# Nanobody substitutions against a Leptospira meyeri thioredoxin family protein

The target was a thioredoxin family protein from Leptospira meyeri.

Target sequence: MGIAKDSNRKLIVVFGADWCPDCRALDGIFREPELKALLKENFILFKVDVGRFDKNLSLNEKLGDPIHNGIPALVVIEPTGKILTSTKGGEFSNASKMTKEQVLEYLYRL

Starting nanobody (VHH), numbered sequentially along the chain: QVQLQESGGGLVQAGGSLRLSCAASGSNVSIALSGWYRQAPGKQREFVAISYGLLTLYAGSVKGRFTISRDNAKNTVYLQMNSLEPEDTAVYYCNVKDRYGDYWGQGTQVTVSA

Structure prediction before any mutation:
Amino acid sequence: MGIAKDSNRKLIVVFGADWCPDCRALDGIFREPELKALLKENFILFKVDVGRFDKNLSLNEKLGDPIHNGIPALVVIEPTGKILTSTKGGEFSNASKMTKEQVLEYLYRL
Amino acid sequence: QVQLQESGGGLVQAGGSLRLSCAASGSNVSIALSGWYRQAPGKQREFVAISYGLLTLYAGSVKGRFTISRDNAKNTVYLQMNSLEPEDTAVYYCNVKDRYGDYWGQGTQVTVSA
Repeated sequence: MGIAKDSNRKLIVVFGADWCPDCRALDGIFREPELKALLKENFILFKVDVGRFDKNLSLNEKLGDPIHNGIPALVVIEPTGKILTSTKGGEFSNASKMTKEQVLEYLYRL
Repeated sequence: QVQLQESGGGLVQAGGSLRLSCAASGSNVSIALSGWYRQAPGKQREFVAISYGLLTLYAGSVKGRFTISRDNAKNTVYLQMNSLEPEDTAVYYCNVKDRYGDYWGQGTQVTVSA
């Protein structure tokens, strides 16, 4: 593991909505000190509001329909535009029941 | 410290065009990840466009009308806004992220009249 330079930091696109409790829970986990430090050093976080599944749907389609099985959904992208991974299977759709350790483990595998 | 200065805003009639500029200044500043956001009265700030490496992403409401670009030699990010509509009226903010911080300009007003 290493600290990525600015030009090498991976982009995490988070699809979600303010009404979504799991989305708020994931946001809370990302703000915890350990998560915040890891994200700052290795990633760039970019949030996309999908509203009531009526906003930014063309962007969702462009990135492989990550919200297919629920939100919040994450897509990890390199500077070349290559998608490294997606939570299209709904892996984070129950984020309110996830621990920060589970989220950390997911981020460390990236 | 990095400072961002937006310019190019103003009043324009519907159907018109504007080009926003965001000049980044400061020692060793990078604009490799940059974006434009906007905030209309009474609404939350919303994403408009980002440029990340070779990737450009746009909000659905502006796709096909707005184009983000950058000139690395001038450390300047641009937003070309075409076919403007009254709904595009907002304060537009430039955003640049590097490993040292997340930087925002003070905003530039864009007003689109019928």

All structures and binding effects described here were predicted by computation, and none was measured.

## 1. p.Leu33Phe

Leu33, in the nanobody's CDR1, rested against target Ile44. Computed binding went up sharply with phenylalanine, and this candidate became the incumbent. Phe33 kept Ile44 and also reached target Leu11 and Phe46, suggesting that the larger ring covered these hydrophobic strand residues more fully. The gain came despite a lost backbone hydrogen bond from binder Thr56 to target Lys62.

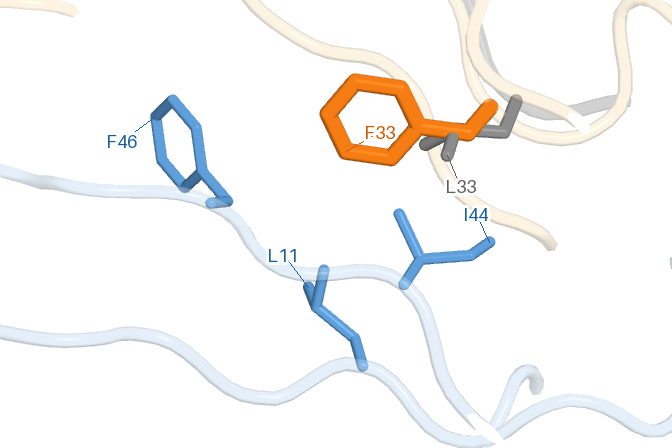
The p.Leu33Phe site, with the old side chain in gray, the new one in orange, and target Leu11, Ile44 and Phe46 in blue. Throughout, dashed lines are the polar contacts of just the one model drawn; the text follows the consensus of the predictions, so the two can differ.

## 2. p.Tyr100Glu

Tyr100 in CDR3 only grazed target Lys40. The candidate scored level with the incumbent and was not kept. Glu100 found no lasting partner, so an opposite charge near the lysine was evidently not enough to form a salt bridge.

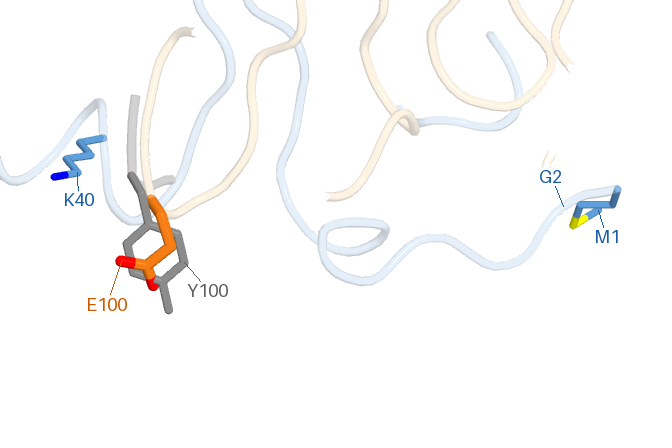
The p.Tyr100Glu site with target Met1, Gly2 and Lys40.

## 3. p.Asn28Thr + p.Gly53Ala

Asn28 in CDR1 had no stable contact, while Gly53 in CDR2 brushed target Pro79. Computed binding hardly moved, and the incumbent stayed. Thr28 was likewise unengaged. Ala53 settled against Pro79, but binder Leu54 lost its backbone hydrogen bond to that proline and its contact with target Thr80, so gains and losses may have cancelled.

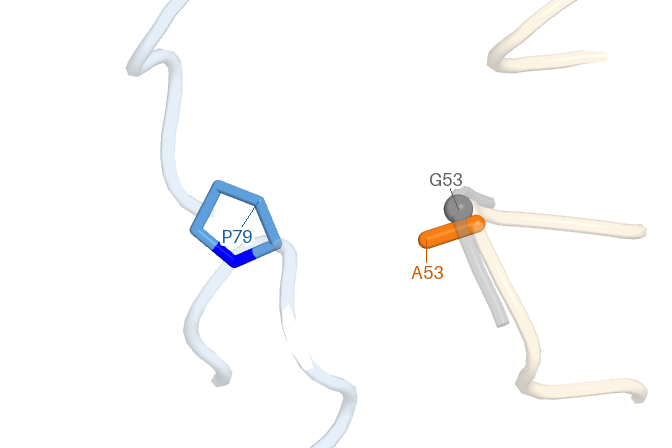
The p.Gly53Ala substitution beside target Pro79.

## 4. p.Leu57Phe

Leu57 in CDR2 lay against target Phe46 and the helix residues Leu59, Lys62 and Leu63. Phenylalanine scored about the same and was not adopted. The ring kept Phe46 and Leu59 but exchanged the other helix contacts for target Leu11, apparently shifting the packing without improving it.

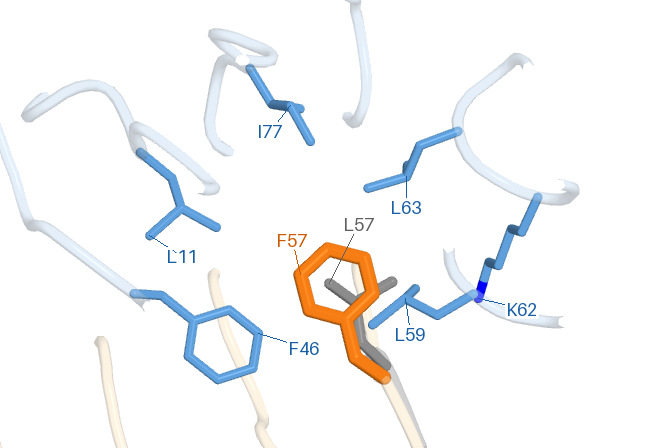
The p.Leu57Phe site among target Leu11, Phe46, Leu59, Lys62, Leu63 and Ile77.

## 5. p.Phe33Ile + p.Gly101Pro

Binder Phe33 covered target Leu11, Ile44 and Phe46, whereas Gly101 in CDR3 had no regular partner. The pair scored below the incumbent. Ile33 touched target Ser7 and Ile44 but missed Leu11 and Phe46, and Pro101 just reached target Lys40. Loss of the ring was a plausible cause, consistent with candidate 1, although the proline's effect was not isolated.

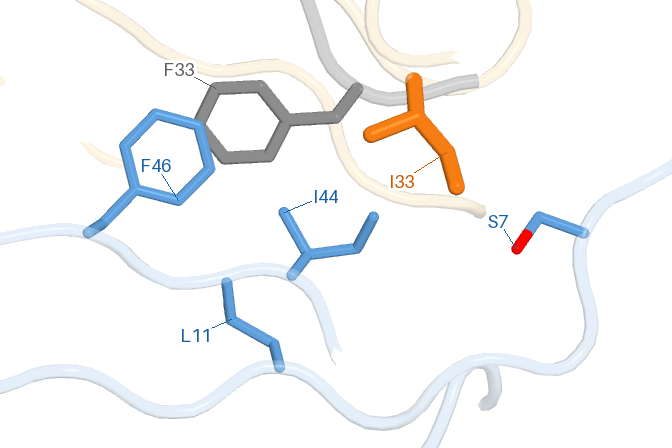
The p.Phe33Ile substitution with target Ser7, Leu11, Ile44 and Phe46.

## 6. p.Lys97Gly

Lys97 in CDR3 leaned on target Ile44. With glycine there, computed binding went down steeply. Gly97 lost Ile44 and only skimmed target Arg9. The lysine's hydrocarbon stretch probably supplied useful packing, and glycine may also have loosened the loop.

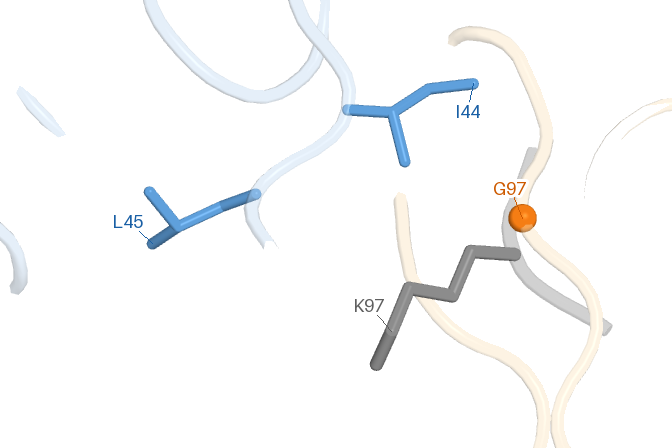
The p.Lys97Gly site beside target Ile44 and Leu45.

## 7. p.Tyr52Leu + p.Thr56Lys

Tyr52 in CDR2 hydrogen-bonded to the target backbone at Arg9, Leu11 and Ile77, and nestled among Lys10, Leu11, Ile44, Glu78 and Pro79. Thr56, also in CDR2, lightly touched target Lys62. This candidate scored far below the incumbent. Its placement on the target was too uncertain for new contacts to be read. Leucine lacks tyrosine's ring and hydroxyl, a likely explanation, but Lys56 could have contributed.

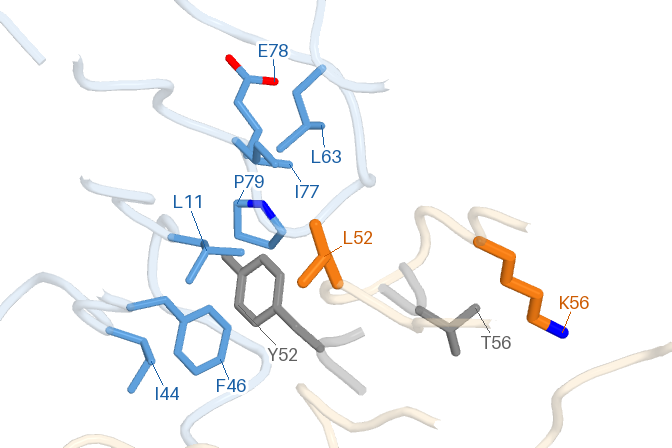
The p.Tyr52Leu + p.Thr56Lys pair with target Leu11, Ile44, Phe46, Leu63, Ile77, Glu78 and Pro79.

## 8. p.Tyr52Gln + p.Gly53Asn

Binder Tyr52 linked the target segments around Leu11 and Ile77, while neighboring Gly53 grazed target Pro79. Computed binding dropped a long way. Gln52 retained only the hydrogen bond to the backbone of target Arg9. Asn53 bonded to the target backbone at Ser7 and Pro79, but binder Leu54 lost its hold on Pro79 and Thr80, and binder Phe33 left target Phe46. The new polar contacts apparently could not replace the tyrosine's fit and the packing around it.

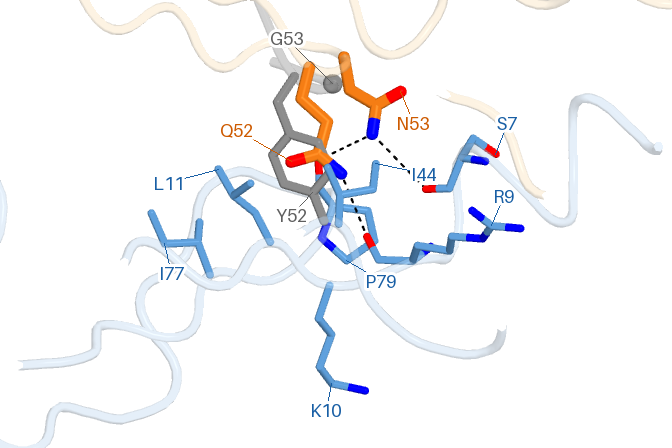
The p.Tyr52Gln + p.Gly53Asn pair with target Ser7, Arg9, Leu11, Ile77 and Pro79 among the residues drawn.

## 9. p.Thr56Ile

Binder Thr56 made only glancing contact with target Lys62. Isoleucine left computed binding essentially unchanged, and the incumbent was retained. Ile56 touched Lys62 just as faintly, so its added hydrophobic surface probably had little to pack against.

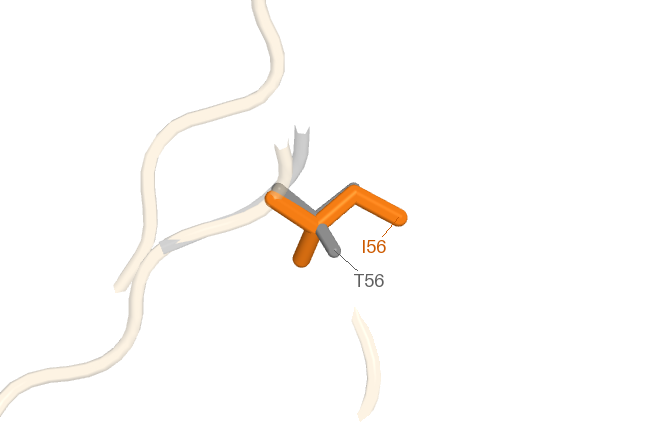
The p.Thr56Ile site, with no target residue near enough to be drawn.

## 10. p.Phe33Met + p.Tyr52Trp

Binder Phe33 and Tyr52 both lay on target Leu11 and Ile44, with the former also reaching Phe46 and the latter bonding to the target backbone. Replacing both sent computed binding sharply down. Met33 missed Phe46, and binder Lys97 lost Ile44. Trp52 packed extensively but made none of the tyrosine's hydrogen bonds. Aromatic bulk alone seemed insufficient, though the substitutions' effects could not be separated.

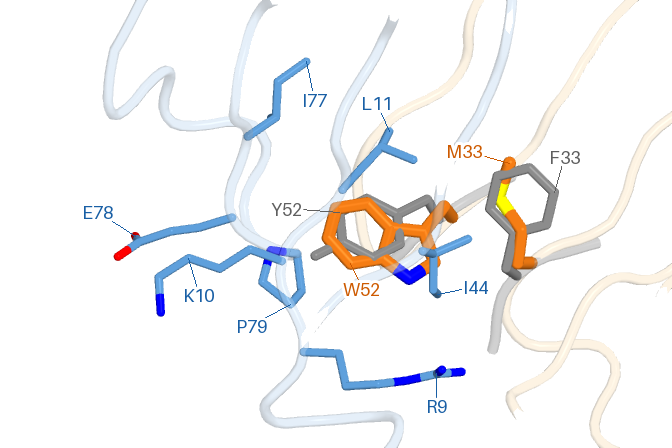
The p.Phe33Met + p.Tyr52Trp pair with target Arg9, Lys10, Leu11, Ile44, Ile77, Glu78 and Pro79.

## 11. p.Tyr52Arg

Binder Tyr52, bonded to the backbone of target Arg9, Leu11 and Ile77, was here replaced alone. The candidate scored far below the incumbent, and no reliable binding arrangement emerged. Arginine can donate hydrogen bonds, but its flexible, charged side chain probably suited this partly hydrophobic site poorly.

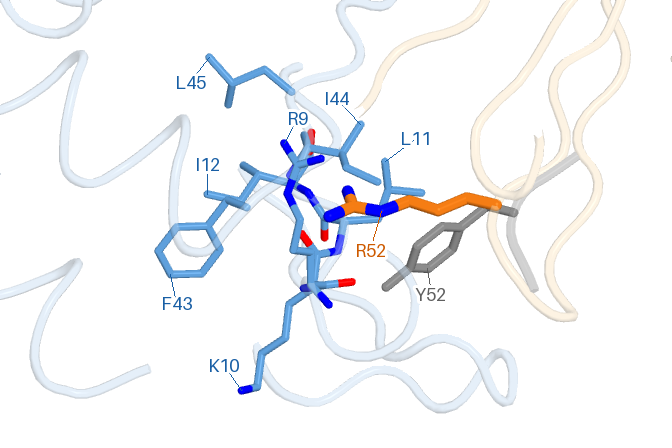
The p.Tyr52Arg variant laid onto the incumbent's pose, with target residues including Arg9, Lys10, Leu11 and Ile44.

## 12. p.Thr56Asp + p.Tyr100Ser

Binder Thr56 and Tyr100 brushed target Lys62 and Lys40, respectively. Computed binding went up, and the candidate became the incumbent, carrying both substitutions alongside Phe33. The new residues still only grazed those lysines. Elsewhere, binder Lys97 gained a backbone hydrogen bond to target Arg9, and binder Arg99 packed against that arginine despite their like charges. A shift in CDR3 or attraction between Asp56 and Lys62 might have helped, but neither substitution could be credited alone.

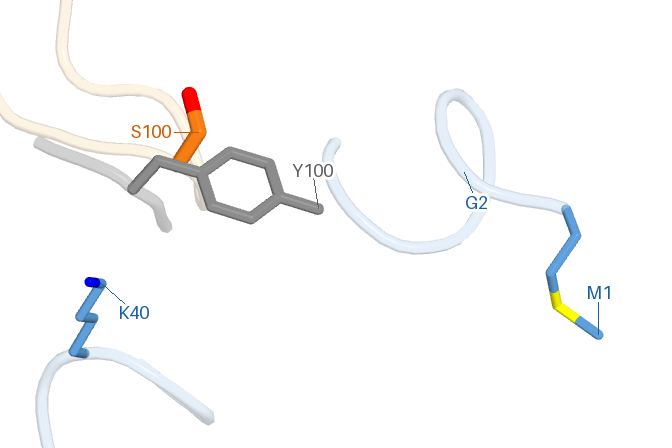
The p.Tyr100Ser substitution with target Met1, Gly2 and Lys40.

## 13. p.Lys97Gly

In the new incumbent, Lys97 both rested on target Ile44 and made a backbone hydrogen bond to target Arg9. Glycine scored below it. Both interactions disappeared, leaving a faint touch on Arg9. As in candidate 6, lost packing and a more mobile loop were plausible reasons.

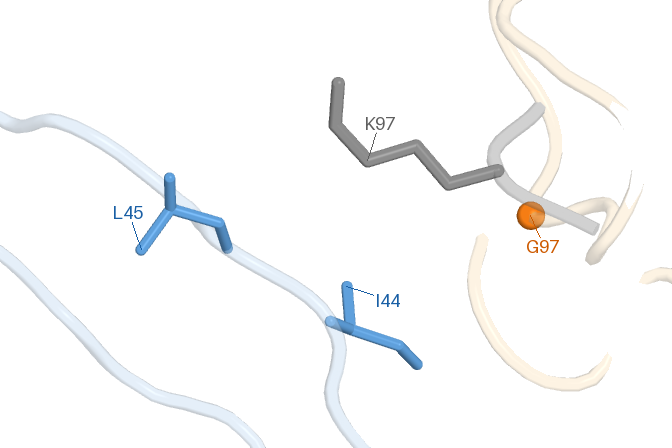
The p.Lys97Gly substitution near target Ile44 and Leu45.

## 14. p.Leu54Val + p.Lys97Leu

Leu54 in CDR2 shared a backbone-to-backbone hydrogen bond with target Pro79 and touched Thr80, while binder Lys97 engaged target Arg9 and Ile44. Computed binding went down. Val54 preserved its predecessor's contacts, and Leu97 kept Ile44 but lost the bond to Arg9. That loss may have mattered, although a cost from valine could not be excluded.

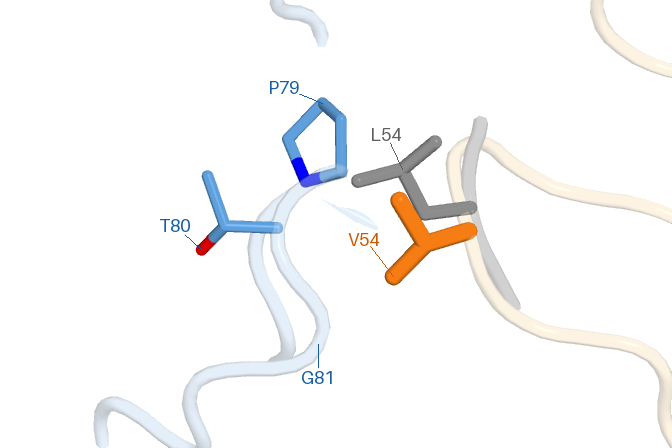
The p.Leu54Val site with target Pro79, Thr80 and Gly81.

## 15. p.Ile50Leu

Ile50 in CDR2 sat against target Phe46. Its isomer leucine scored below the incumbent. Leu50 still met Phe46, but backbone hydrogen bonds were lost from binder Gly60 to target Asn56 and from binder Lys97 to target Arg9. The different branching may have altered how the nanobody was seated.

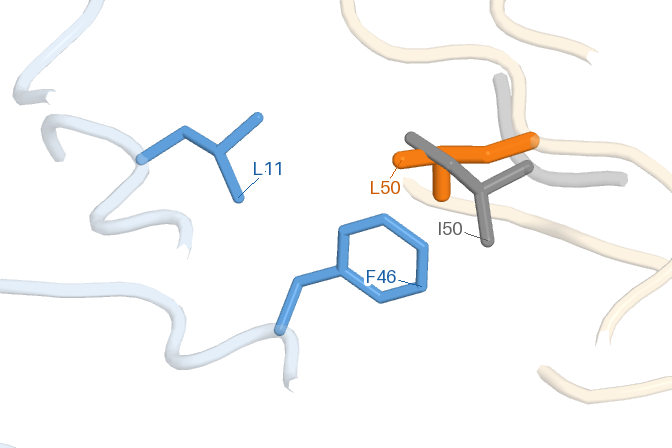
The p.Ile50Leu substitution beside target Leu11 and Phe46.

## 16. p.Asp98Gln

Asp98 in CDR3 lay near target Asp6, another negative charge. Computed binding held about steady with glutamine, and the incumbent remained. Gln98 only skimmed target Asp6 and Arg9, suggesting that the repulsion had cost little.

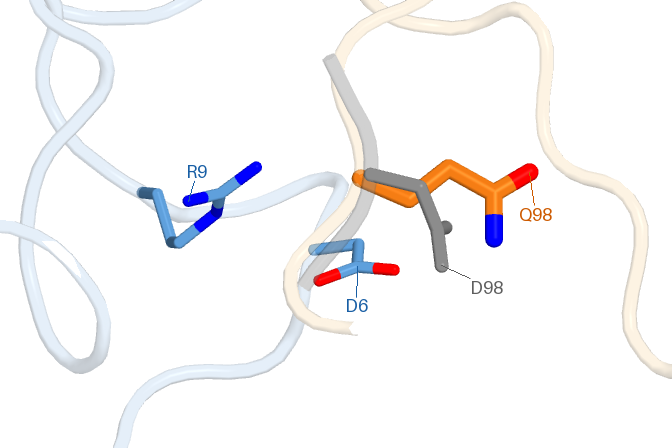
The p.Asp98Gln site with target Asp6 and Arg9.

## The final design

Candidate 12 was the best overall. It carried p.Leu33Phe + p.Thr56Asp + p.Tyr100Ser, scored far above the starting nanobody and had a confidently predicted interface.

Final sequence: QVQLQESGGGLVQAGGSLRLSCAASGSNVSIAFSGWYRQAPGKQREFVAISYGLLDLYAGSVKGRFTISRDNAKNTVYLQMNSLEPEDTAVYYCNVKDRSGDYWGQGTQVTVSA

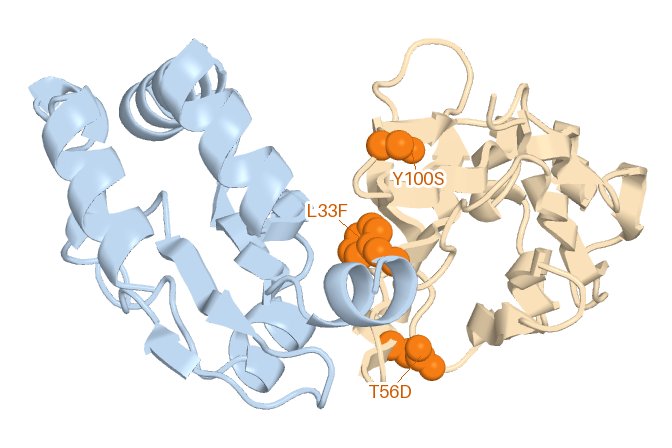
The final complex, with the target in pale blue, the binder in pale orange and the side chains from p.Leu33Phe + p.Thr56Asp + p.Tyr100Ser as orange spheres.

## What the predictions favored

The predictions favored a binder that covered target Leu11, Ile44 and Phe46 while hydrogen-bonding to the nearby backbone. Phenylalanine at binder position 33 spanned that hydrophobic patch, and tyrosine at 52 combined ring packing with backbone bonds. Isoleucine was preferred to leucine at 50, and lysine was the best residue tried at 97. Binder Phe47, Leu54, Leu55 and Leu57 supplied surrounding packing, with phenylalanine tolerated at 57. Binder Arg99, never varied, formed salt bridges with target Asp6 and Glu41 in the final model.

Binder positions 56, 98 and 100 were more forgiving, and Asp56 with Ser100 raised computed binding as a pair. The changes to avoid were replacing Tyr52, which accompanied a large predicted loss every time, and cutting Lys97 back to glycine. Non-aromatic residues at 33 also looked unfavorable, though isoleucine and methionine were tried only alongside other substitutions.